Editing a minibinder against a bacterial SnoaL-like protein

The target is a bacterial SnoaL-like domain-containing protein.

Target sequence: MTATELVQAYYDAFNAGDMPAFLALLSEDVVHDINQGDRQMGKAAFAAFMDKMNRCYKERLSDIVVMQSADGSRAAAEFVVHGQYLANDEGLPPAQGQTYVLPAGAFFHIHCGKIARVTNYYNLNDWVEQVC

Starting binder: GKIKLTLKYNGDLEYLFSNTSFLIKHYLPKDGKITSQKKDKDDGTVTFELTSKKGKKLTLEVTFEKDDDDDKSLVDRRKRSKKLIKALKELLAQ

This is the structural model for those sequences.
Amino acid sequence: MTATELVQAYYDAFNAGDMPAFLALLSEDVVHDINQGDRQMGKAAFAAFMDKMNRCYKERLSDIVVMQSADGSRAAAEFVVHGQYLANDEGLPPAQGQTYVLPAGAFFHIHCGKIARVTNYYNLNDWVEQVC
Amino acid sequence: GKIKLTLKYNGDLEYLFSNTSFLIKHYLPKDGKITSQKKDKDDGTVTFELTSKKGKKLTLEVTFEKDDDDDKSLVDRRKRSKKLIKALKELLAQ
Repeated sequence: MTATELVQAYYDAFNAGDMPAFLALLSEDVVHDINQGDRQMGKAAFAAFMDKMNRCYKERLSDIVVMQSADGSRAAAEFVVHGQYLANDEGLPPAQGQTYVLPAGAFFHIHCGKIARVTNYYNLNDWVEQVC
Repeated sequence: GKIKLTLKYNGDLEYLFSNTSFLIKHYLPKDGKITSQKKDKDDGTVTFELTSKKGKKLTLEVTFEKDDDDDKSLVDRRKRSKKLIKALKELLAQ
């Protein structure tokens, strides 16, 4: 798999709600940089994060464009998140089923045919304004 | 300094008071604080006492009026939030 094929499979698994397929694309020591949050280490931490996300939010990604470095060690994606805020996420406003739409992006490190890092970005202020 | 603001709403007023408190906290400068919050459900009013970065005491009074039109679609939360944020920034600049 090329880096772009790997990242496309990652987003396809996300949109399908297929967590086994999603997690199988990650290395055991995967690094997860949460937007405006702490760095998490390891596939178990990533899986726990996804469990929380799937409880609190319903999200579908569209308009996905994936890019990669010439040596295939890095990738980037831009996309649009279409979401609904369903259950309270600690430290955020109360959930009331609010819908939101966010332009977003991510950066990836690819190592030994696995995703070794995912770094996500979106405008948190824009999200807060849409759900308050 | 004091600003009064009137906003339209649909739905649950208690959720709206909570959302407004969060939104103000989110946009306050690092050293700014909400020092008190007074709710008046009968008037649909919440009054915030704030301190700015320099310790200046400020008041933001927000009155929520139910939308008189039969708008069963959602009130545009992004536009409402931007109005509140604009008022907060104007108050902090005083």

Every structure and binding outcome here was computed, and none was measured.

Round 1. The binder received glutamine in place of Tyr15, which lay against the target's Pro94 and Gln96 from helix 1, and proline in place of Leu74, which made no lasting contact from helix 2. With these edits, the predicted association seemed to improve, and the variant became the incumbent. Gln15 kept only Gln96, while Pro74 settled against the target's Thr99, Tyr100 and Gln130. Proline's compact ring may suit that patch, though this round alone could not apportion the credit.

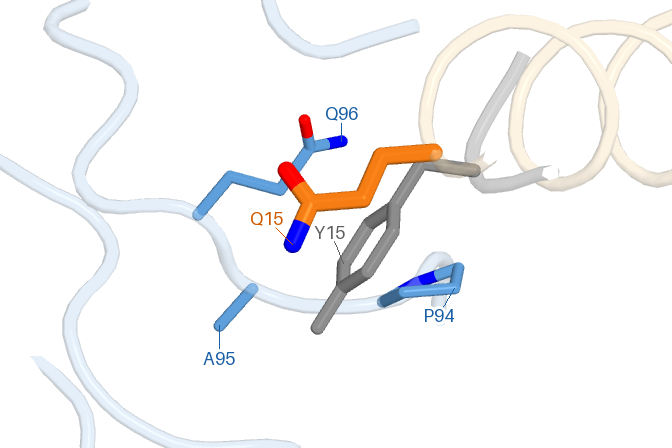
Glutamine in place of Tyr15 near Pro94, Ala95 and Gln96, with the old side chain gray, the new one orange and target residues blue. Here and below, any dashes link polar atoms that lie close in one sampled model; the text goes by what most predictions agree on, which may be fewer bonds.

Round 2. Tyrosine went back in place of the binder's Gln15, which touched the target's Gln96. The edit was likely a wash, so the incumbent stayed. Tyr15 also touched Gln96, and the binder's Tyr27 no longer leaned on the target's Glu129. Since reversing the glutamine made little difference, Pro74 probably supplied the earlier gain.

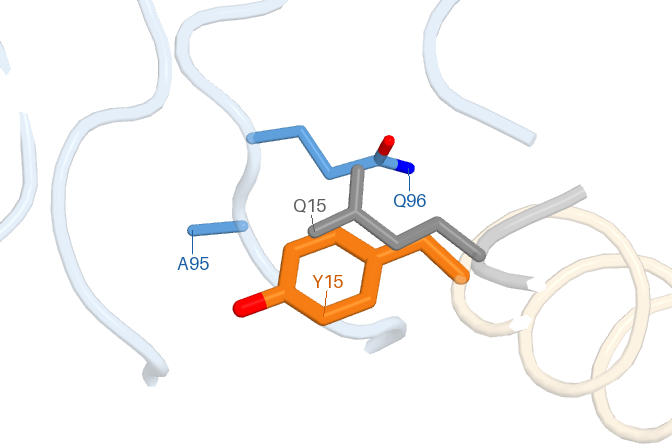
Tyrosine in place of Gln15, beside the target's Ala95 and Gln96.

Round 3. Threonine went in place of Lys72, a binder loop residue off the interface, and tyrosine in place of Arg77 in helix 2. The arginine had lain along the target's Gln98 and Gln130 and hydrogen-bonded to the backbone of Thr99 and Gln130. Swapping these in was predicted to leave a much weaker binder. Thr72 stayed clear, and Tyr77 touched Gln98, Gln130, Val131 and Cys132 without those bonds. Helix 1 gained contact with the target's Pro94, but Pro74 lost its patch. Losing arginine's hydrogen-bond donors was a plausible cause, although it was not isolated.

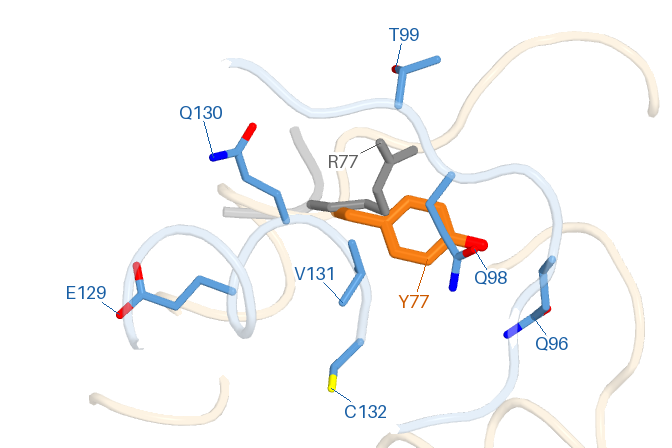
Tyrosine in place of Arg77, with the target's Gln98, Thr99 and Glu129 to Cys132.

Round 4. The binder took phenylalanine in place of His26, serine in place of Pro74 and lysine in place of Arg77. His26 had hydrogen-bonded to the target's Asn125 and touched Val128, Pro74 had rested on Thr99, Tyr100 and Gln130, and Arg77 had bonded to the target's backbone. The modelled interaction lost a great deal of strength against the incumbent. No reliable binding position emerged. Phenylalanine's side chain cannot form histidine's hydrogen bond, and lysine lacks arginine's broad donor group, but no single edit could be blamed.

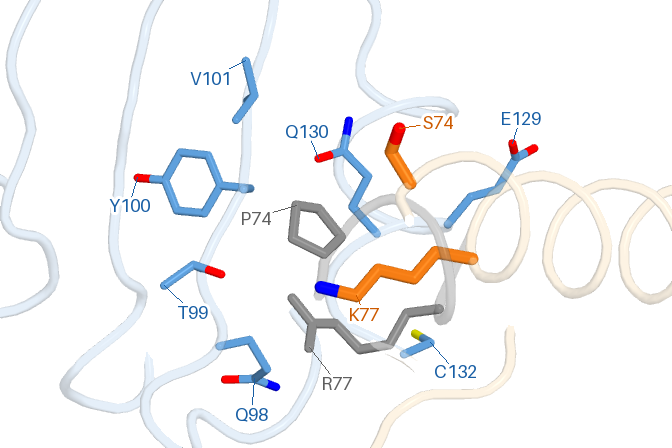
Lysine in place of Arg77 and serine in place of Pro74, laid onto the earlier pose near the target's Gln98 to Val101 and Gln130.

Round 5. Phenylalanine went in place of Tyr27 in the binder's helix 1, where the ring touched the target's Asn125 and Glu129 and the residue hydrogen-bonded to Glu129. The expected effect on affinity was beneficial, and this became the incumbent. Phe27 kept both packing contacts without the bond. The ring was apparently the useful part, and the hydroxyl may not have repaid the cost of shedding its water.

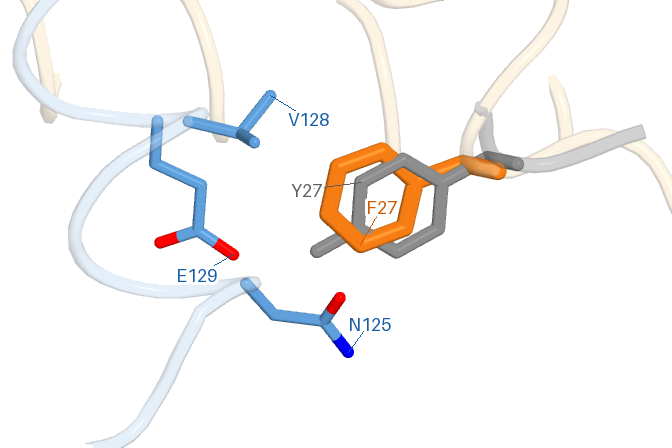
Phenylalanine in place of Tyr27, by the target's Asn125, Val128 and Glu129.

Round 6. The binder received alanine in place of Arg80, which hydrogen-bonded from helix 2 to the backbone of the target's Cys132. With this edit, the predicted association seemed to deteriorate. Ala80 fell short of the target, and new contacts from the binder's Ser18 to Pro94 and His26 to Leu124 did not compensate. Cys132 ends the target chain as shown, so a long, positive donor plausibly suited it.

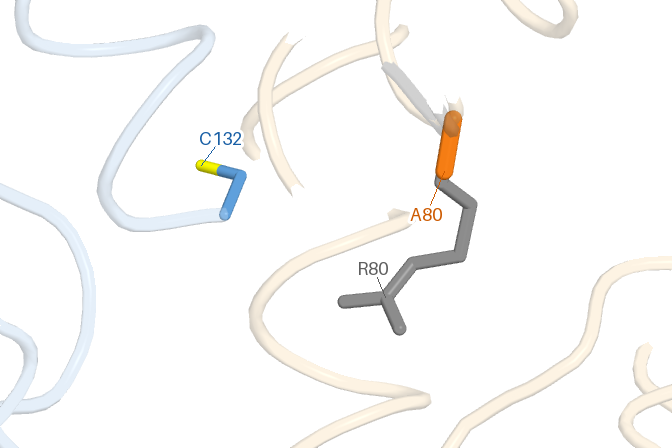
Alanine in place of Arg80, near the target's Cys132.

Round 7. Methionine went in place of the binder's Phe27, which rested on the target's Asn125 and Glu129. The edit was likely a setback. Met27 touched the same residues, so the contacts did not explain the loss. A flexible chain may cover that surface less well than a rigid, flat ring.

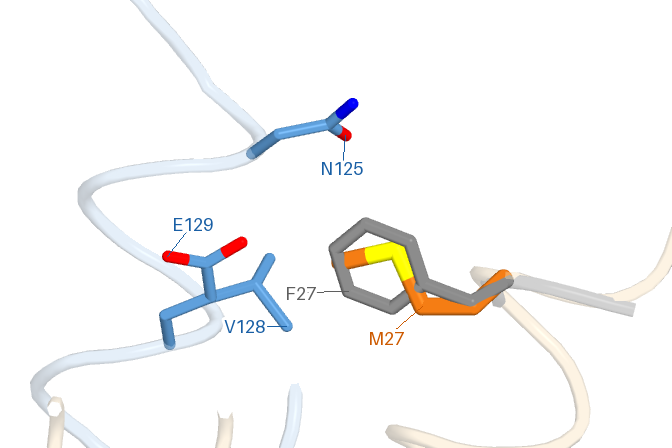
Methionine in place of Phe27, by the target's Asn125, Val128 and Glu129.

Round 8. The binder took valine in place of Leu23, which touched the target's Cys132, and glycine in place of Arg77, which by then lay along Gln98, Gln130 and Val131 as well as making its backbone bonds. Swapping these in was expected to leave a far weaker binder. Val23 still reached Cys132, but Gly77 made only a backbone-to-backbone bond with Gln130. Pro74 slipped off Tyr100 and Gln130, and the binder's Arg78 lost its salt bridge to Glu129. Glycine was the likelier culprit, since it removes the side chain and tends to loosen helices.

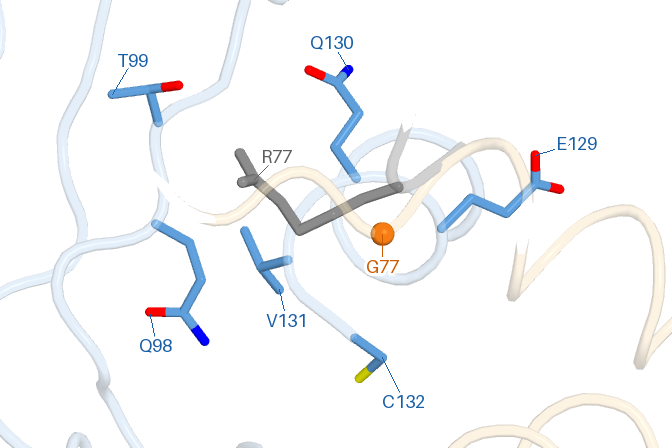
Glycine in place of Arg77, with the target's Gln98, Thr99 and Glu129 to Cys132.

Round 9. Isoleucine went in place of Phe27, the binder's ring over the target's Asn125 and Glu129. The variant's computed interaction lost considerable strength against the incumbent. Ile27 had no consistent hold on the target. Being hydrophobic was evidently not enough, and this shorter, branched side chain probably lacked the reach.

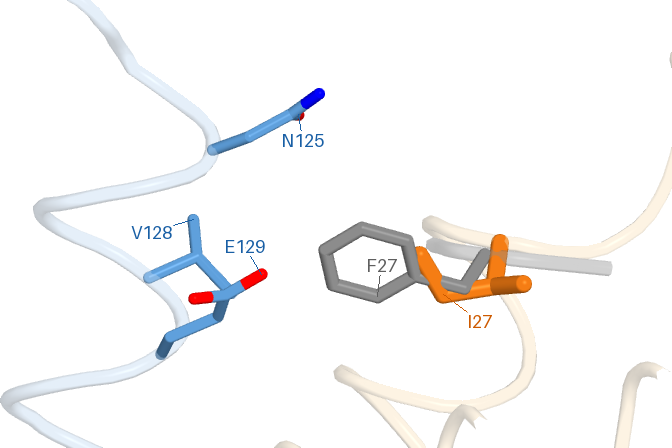
Isoleucine in place of Phe27, near the target's Asn125, Val128 and Glu129.

Round 10. The binder's helix 1 received phenylalanine in place of Asn19 and asparagine in place of His26. Asn19 had touched the target's Pro94 and Cys132 and bonded to the backbone of Val131, while His26 had engaged Asn125 and Val128. The predicted effect on affinity was severely detrimental. The complex could not be modelled with confidence. Either a purely nonpolar ring at 19 or a shorter side chain at 26 could have broken a useful hydrogen bond.

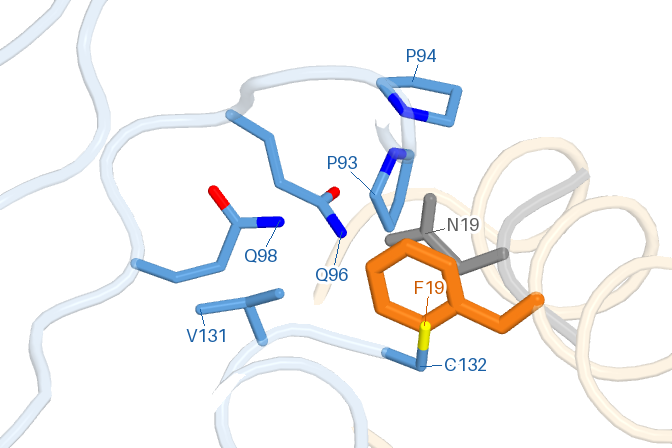
Phenylalanine in place of Asn19, laid onto the earlier pose near the target's Pro94, Gln96, Val131 and Cys132.

Round 11. Isoleucine went in place of Thr63, which sat in the binder's strand 4 without engaging the target. With this edit, the predicted association seemed to hold, and the incumbent was kept. Ile63 was likewise out of contact. Both residues are beta-branched and comfortable in strands, so the fold probably changed little.

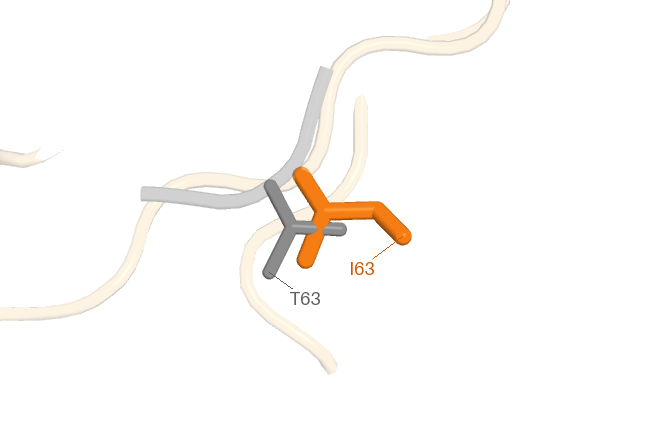
Isoleucine in place of Thr63, with no target residue near enough to draw.

Round 12. The binder's helix 2 took methionine in place of Pro74, tyrosine in place of Arg80 and serine in place of Lys82. These had respectively rested on the patch around the target's Tyr100, bonded to the Cys132 backbone and formed a salt bridge with Glu129. Together the edits were likely a major setback. Met74 and Ser82 were disengaged, and Tyr80 merely leaned on Cys132. Arg77 traded its usual backbone bonds for one to Cys132, and Arg78 lost its bridge to Glu129. The helix appeared to have shifted, perhaps through losing both the proline and some positive charge.

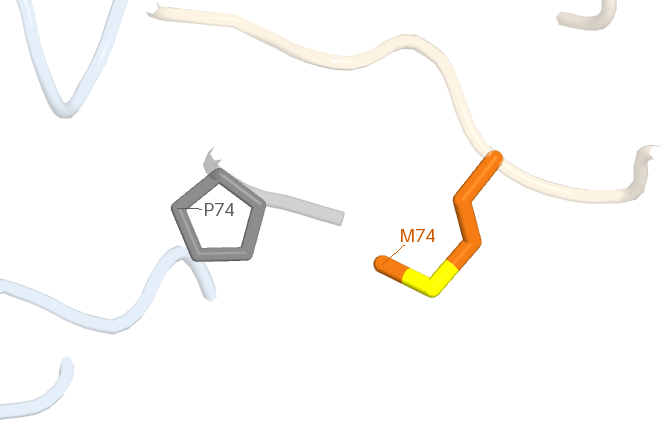
Methionine in place of Pro74, with the old binder laid onto the new pose and no target residue within drawing range.

Round 13. The binder received leucine in place of Phe22, lysine in place of Leu23 and lysine in place of Arg78. Phe22 had nestled against the target's Leu92, Pro93 and Val128, Leu23 had touched Cys132, and Arg78 had made salt bridges with Asp126 and Glu129 while touching Gln130. Swapping these in was predicted to leave a much weaker binder. No trustworthy arrangement of the complex was found. Shrinking one hydrophobic residue and charging its neighbor may have spoiled the nonpolar face of helix 1, though Lys78 could also have contributed.

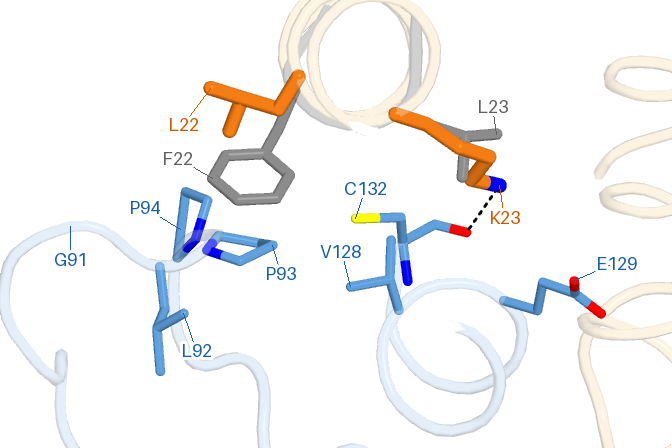
Leucine in place of Phe22 and lysine in place of Leu23, near the target's Leu92, Pro93, Val128 and Cys132.

Round 14. Isoleucine went in place of the binder's Phe22, which spanned the target's Leu92, Pro93 and Val128. The modelled interaction lost strength against the incumbent. Ile22 touched Pro93 and Pro94 but neither Leu92 nor Val128. The binder's Asn19 gained a bond to Gln96, while Arg77 came away from Gln98 and Val131 and Arg80 let go of Cys132. The smaller side chain probably could not bridge the target's loop and helix.

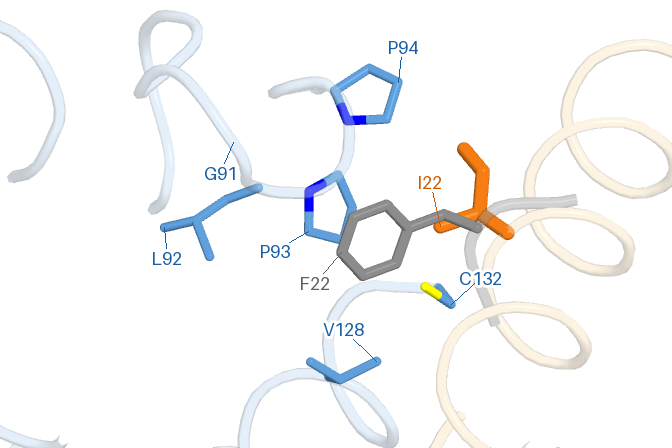
Isoleucine in place of Phe22, by the target's Gly91 to Pro94 and Val128.

Round 15. The binder took histidine in place of both Arg77, which bonded to the backbone of the target's Thr99 and Gln130, and Arg78, which paired with Asp126 and Glu129. The expected effect on affinity was strongly detrimental. His77 bonded to the Cys132 backbone instead, and His78 hydrogen-bonded to Glu129 and touched Gln130 but made no salt bridges. Pro74 lost its patch, while the binder's Ser18 picked up Pro94. Histidine is shorter and mostly uncharged, so it was probably a poor match for this acidic surface.

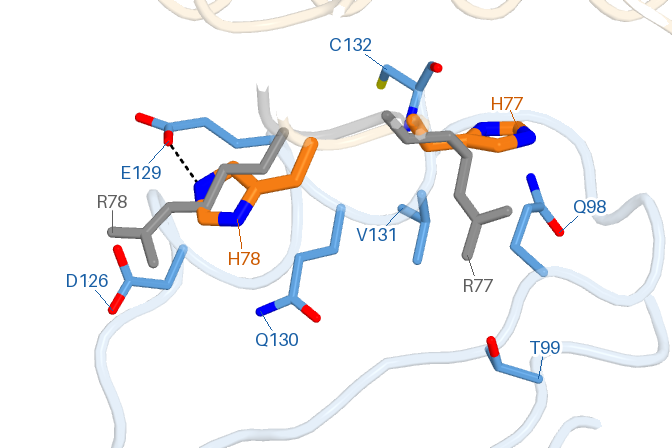
Histidines in place of Arg77 and Arg78, near the target's Thr99, Asp126, Glu129 and Gln130.

Round 16. Isoleucine went in place of the binder's Leu23, which touched the target's Cys132, and proline in place of Ser81, which lay against Glu129 and bonded to its backbone. With these edits, the predicted association seemed to deteriorate sharply. Ile23 kept its contact, and Pro81 touched Glu129 without the bond. Phe27 left Glu129 and Pro74 left Thr99 and Tyr100, although Gln15 gained a bond to Gln96 and His26 reached Leu124. Proline was the main suspect, since well inside a helix it disrupts the backbone hydrogen bonding.

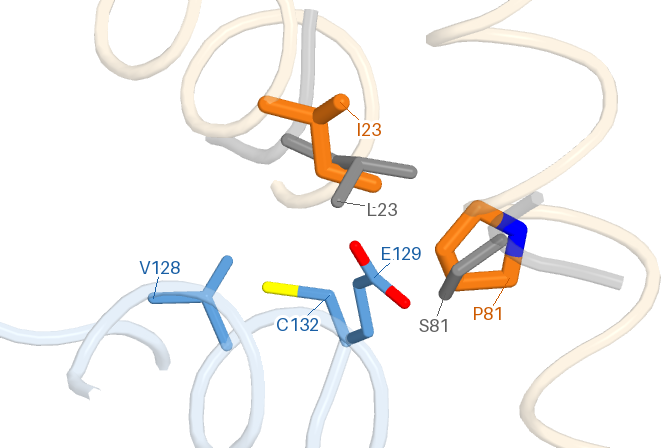
Proline in place of Ser81 and isoleucine in place of Leu23, by the target's Val128, Glu129 and Cys132.

Round 17. The binder received glutamate in place of Ser18, which grazed the target's Pro94, histidine in place of Asn19, which touched Pro94 and Cys132 and bonded to the Val131 backbone, and asparagine in place of Ser52, off the interface in strand 3. The set was likely an improvement, and it became the incumbent. Glu18 still only brushed Pro94, and Asn52 stayed clear. His19 gave up the Val131 bond but hydrogen-bonded to Gln98 and the Pro94 backbone while fitting against Pro94, Gln96 and Cys132. A ring that both packs and bonds was the most plausible source of the gain, though it was never tried alone.

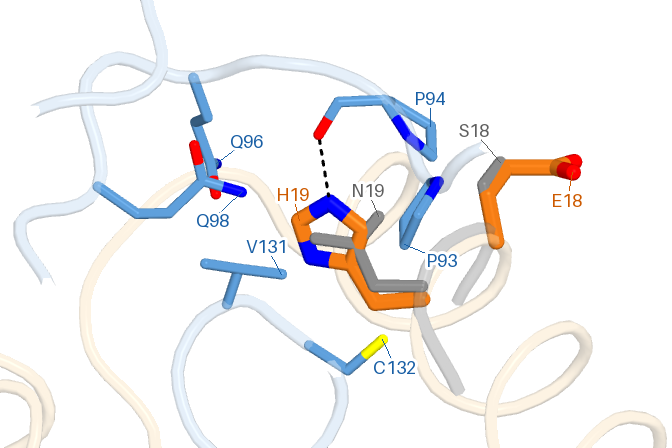
Histidine in place of Asn19 and glutamate in place of Ser18, near the target's Pro94, Gln96, Gln98 and Cys132.

Round 18. Leucine alone went in place of the binder's Phe22, which sat against the target's Leu92, Pro93 and Val128. Swapping it in was expected to leave a far weaker binder. Leu22 held only Pro93, and His19 lost its bond to Gln98, while His26 picked up Leu124. As with isoleucine, a smaller aliphatic side chain seemed unable to cover the ring's footprint.

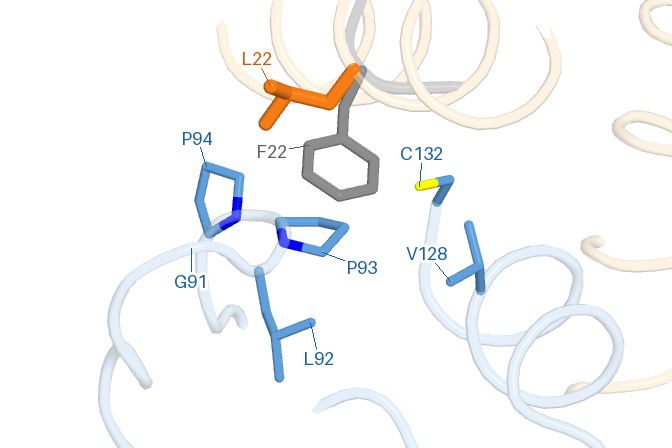
Leucine in place of Phe22, by the target's Gly91 to Pro94 and Val128.

Round 19. The binder took alanine in place of Glu18, histidine in place of Phe27 and tyrosine in place of Arg77. Glu18 had skimmed the target's Pro94, Phe27 had covered Asn125 and Glu129, and Arg77 had bonded to the Thr99 and Gln130 backbone. The computed interaction lost much of its strength against the incumbent. The prediction gave no dependable pose. Tyr77 had already featured in a large loss, but the smaller, polar ring at 27 may have hurt too.

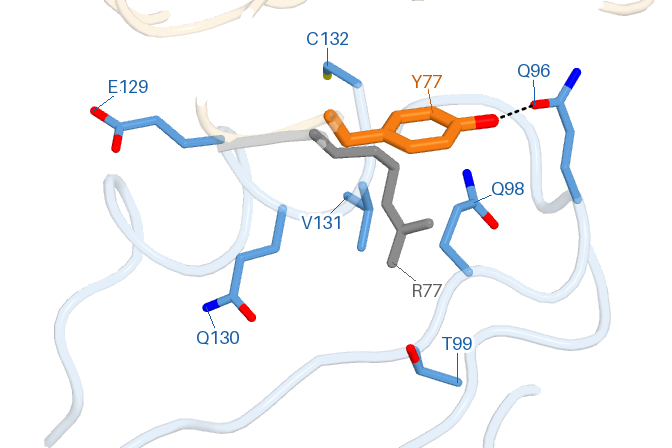
Tyrosine in place of Arg77, with the target's Gln98, Thr99 and Glu129 to Cys132.

The best design was the incumbent from round 17, carrying Gln15, Glu18, His19, Phe27, Asn52 and Pro74. It was predicted to bind far better than the starting binder, with a confidently modelled interface.

Final binder: GKIKLTLKYNGDLEQLFEHTSFLIKHFLPKDGKITSQKKDKDDGTVTFELTNKKGKKLTLEVTFEKDDDDDKSPVDRRKRSKKLIKALKELLAQ

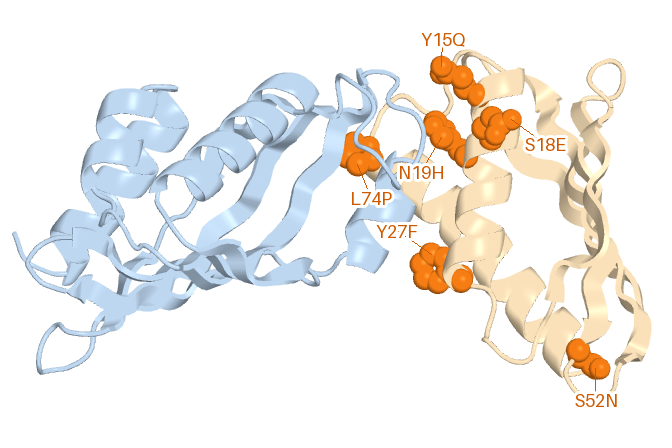
The whole final complex, with the target pale blue, the binder pale orange and side chains that differ from the start as orange spheres.

On the binder's helix 1, the predictions favored phenylalanine at 22, spanning the target's Leu92, Pro93 and Val128, and at 27, covering Asn125 and Glu129. Aliphatic substitutes did worse at both, and tyrosine did worse at 27. Histidine appeared to suit position 19, where it could both pack and hydrogen-bond, while position 15 accepted glutamine or tyrosine. Leu23 against Cys132 and His26 against Asn125 were changed only alongside other edits, so the case for keeping them was less direct.

On helix 2, the predictions favored proline at 74 against the target's Thr99, Tyr100 and Gln130, followed by hydrogen-bond donors and positive charge. Arg77, Arg80 and Ser81 bonded to the target's backbone, Arg78 and Lys82 paired with its acidic helix, and Ile85 rested on Glu129. Every variant lacking Arg77 fared far worse, though each carried other edits, and removing Arg80 was costly by itself. The predictions argued against shrinking the two phenylalanines or stripping the arginines and, more tentatively, against glycine at 77 or proline at 81.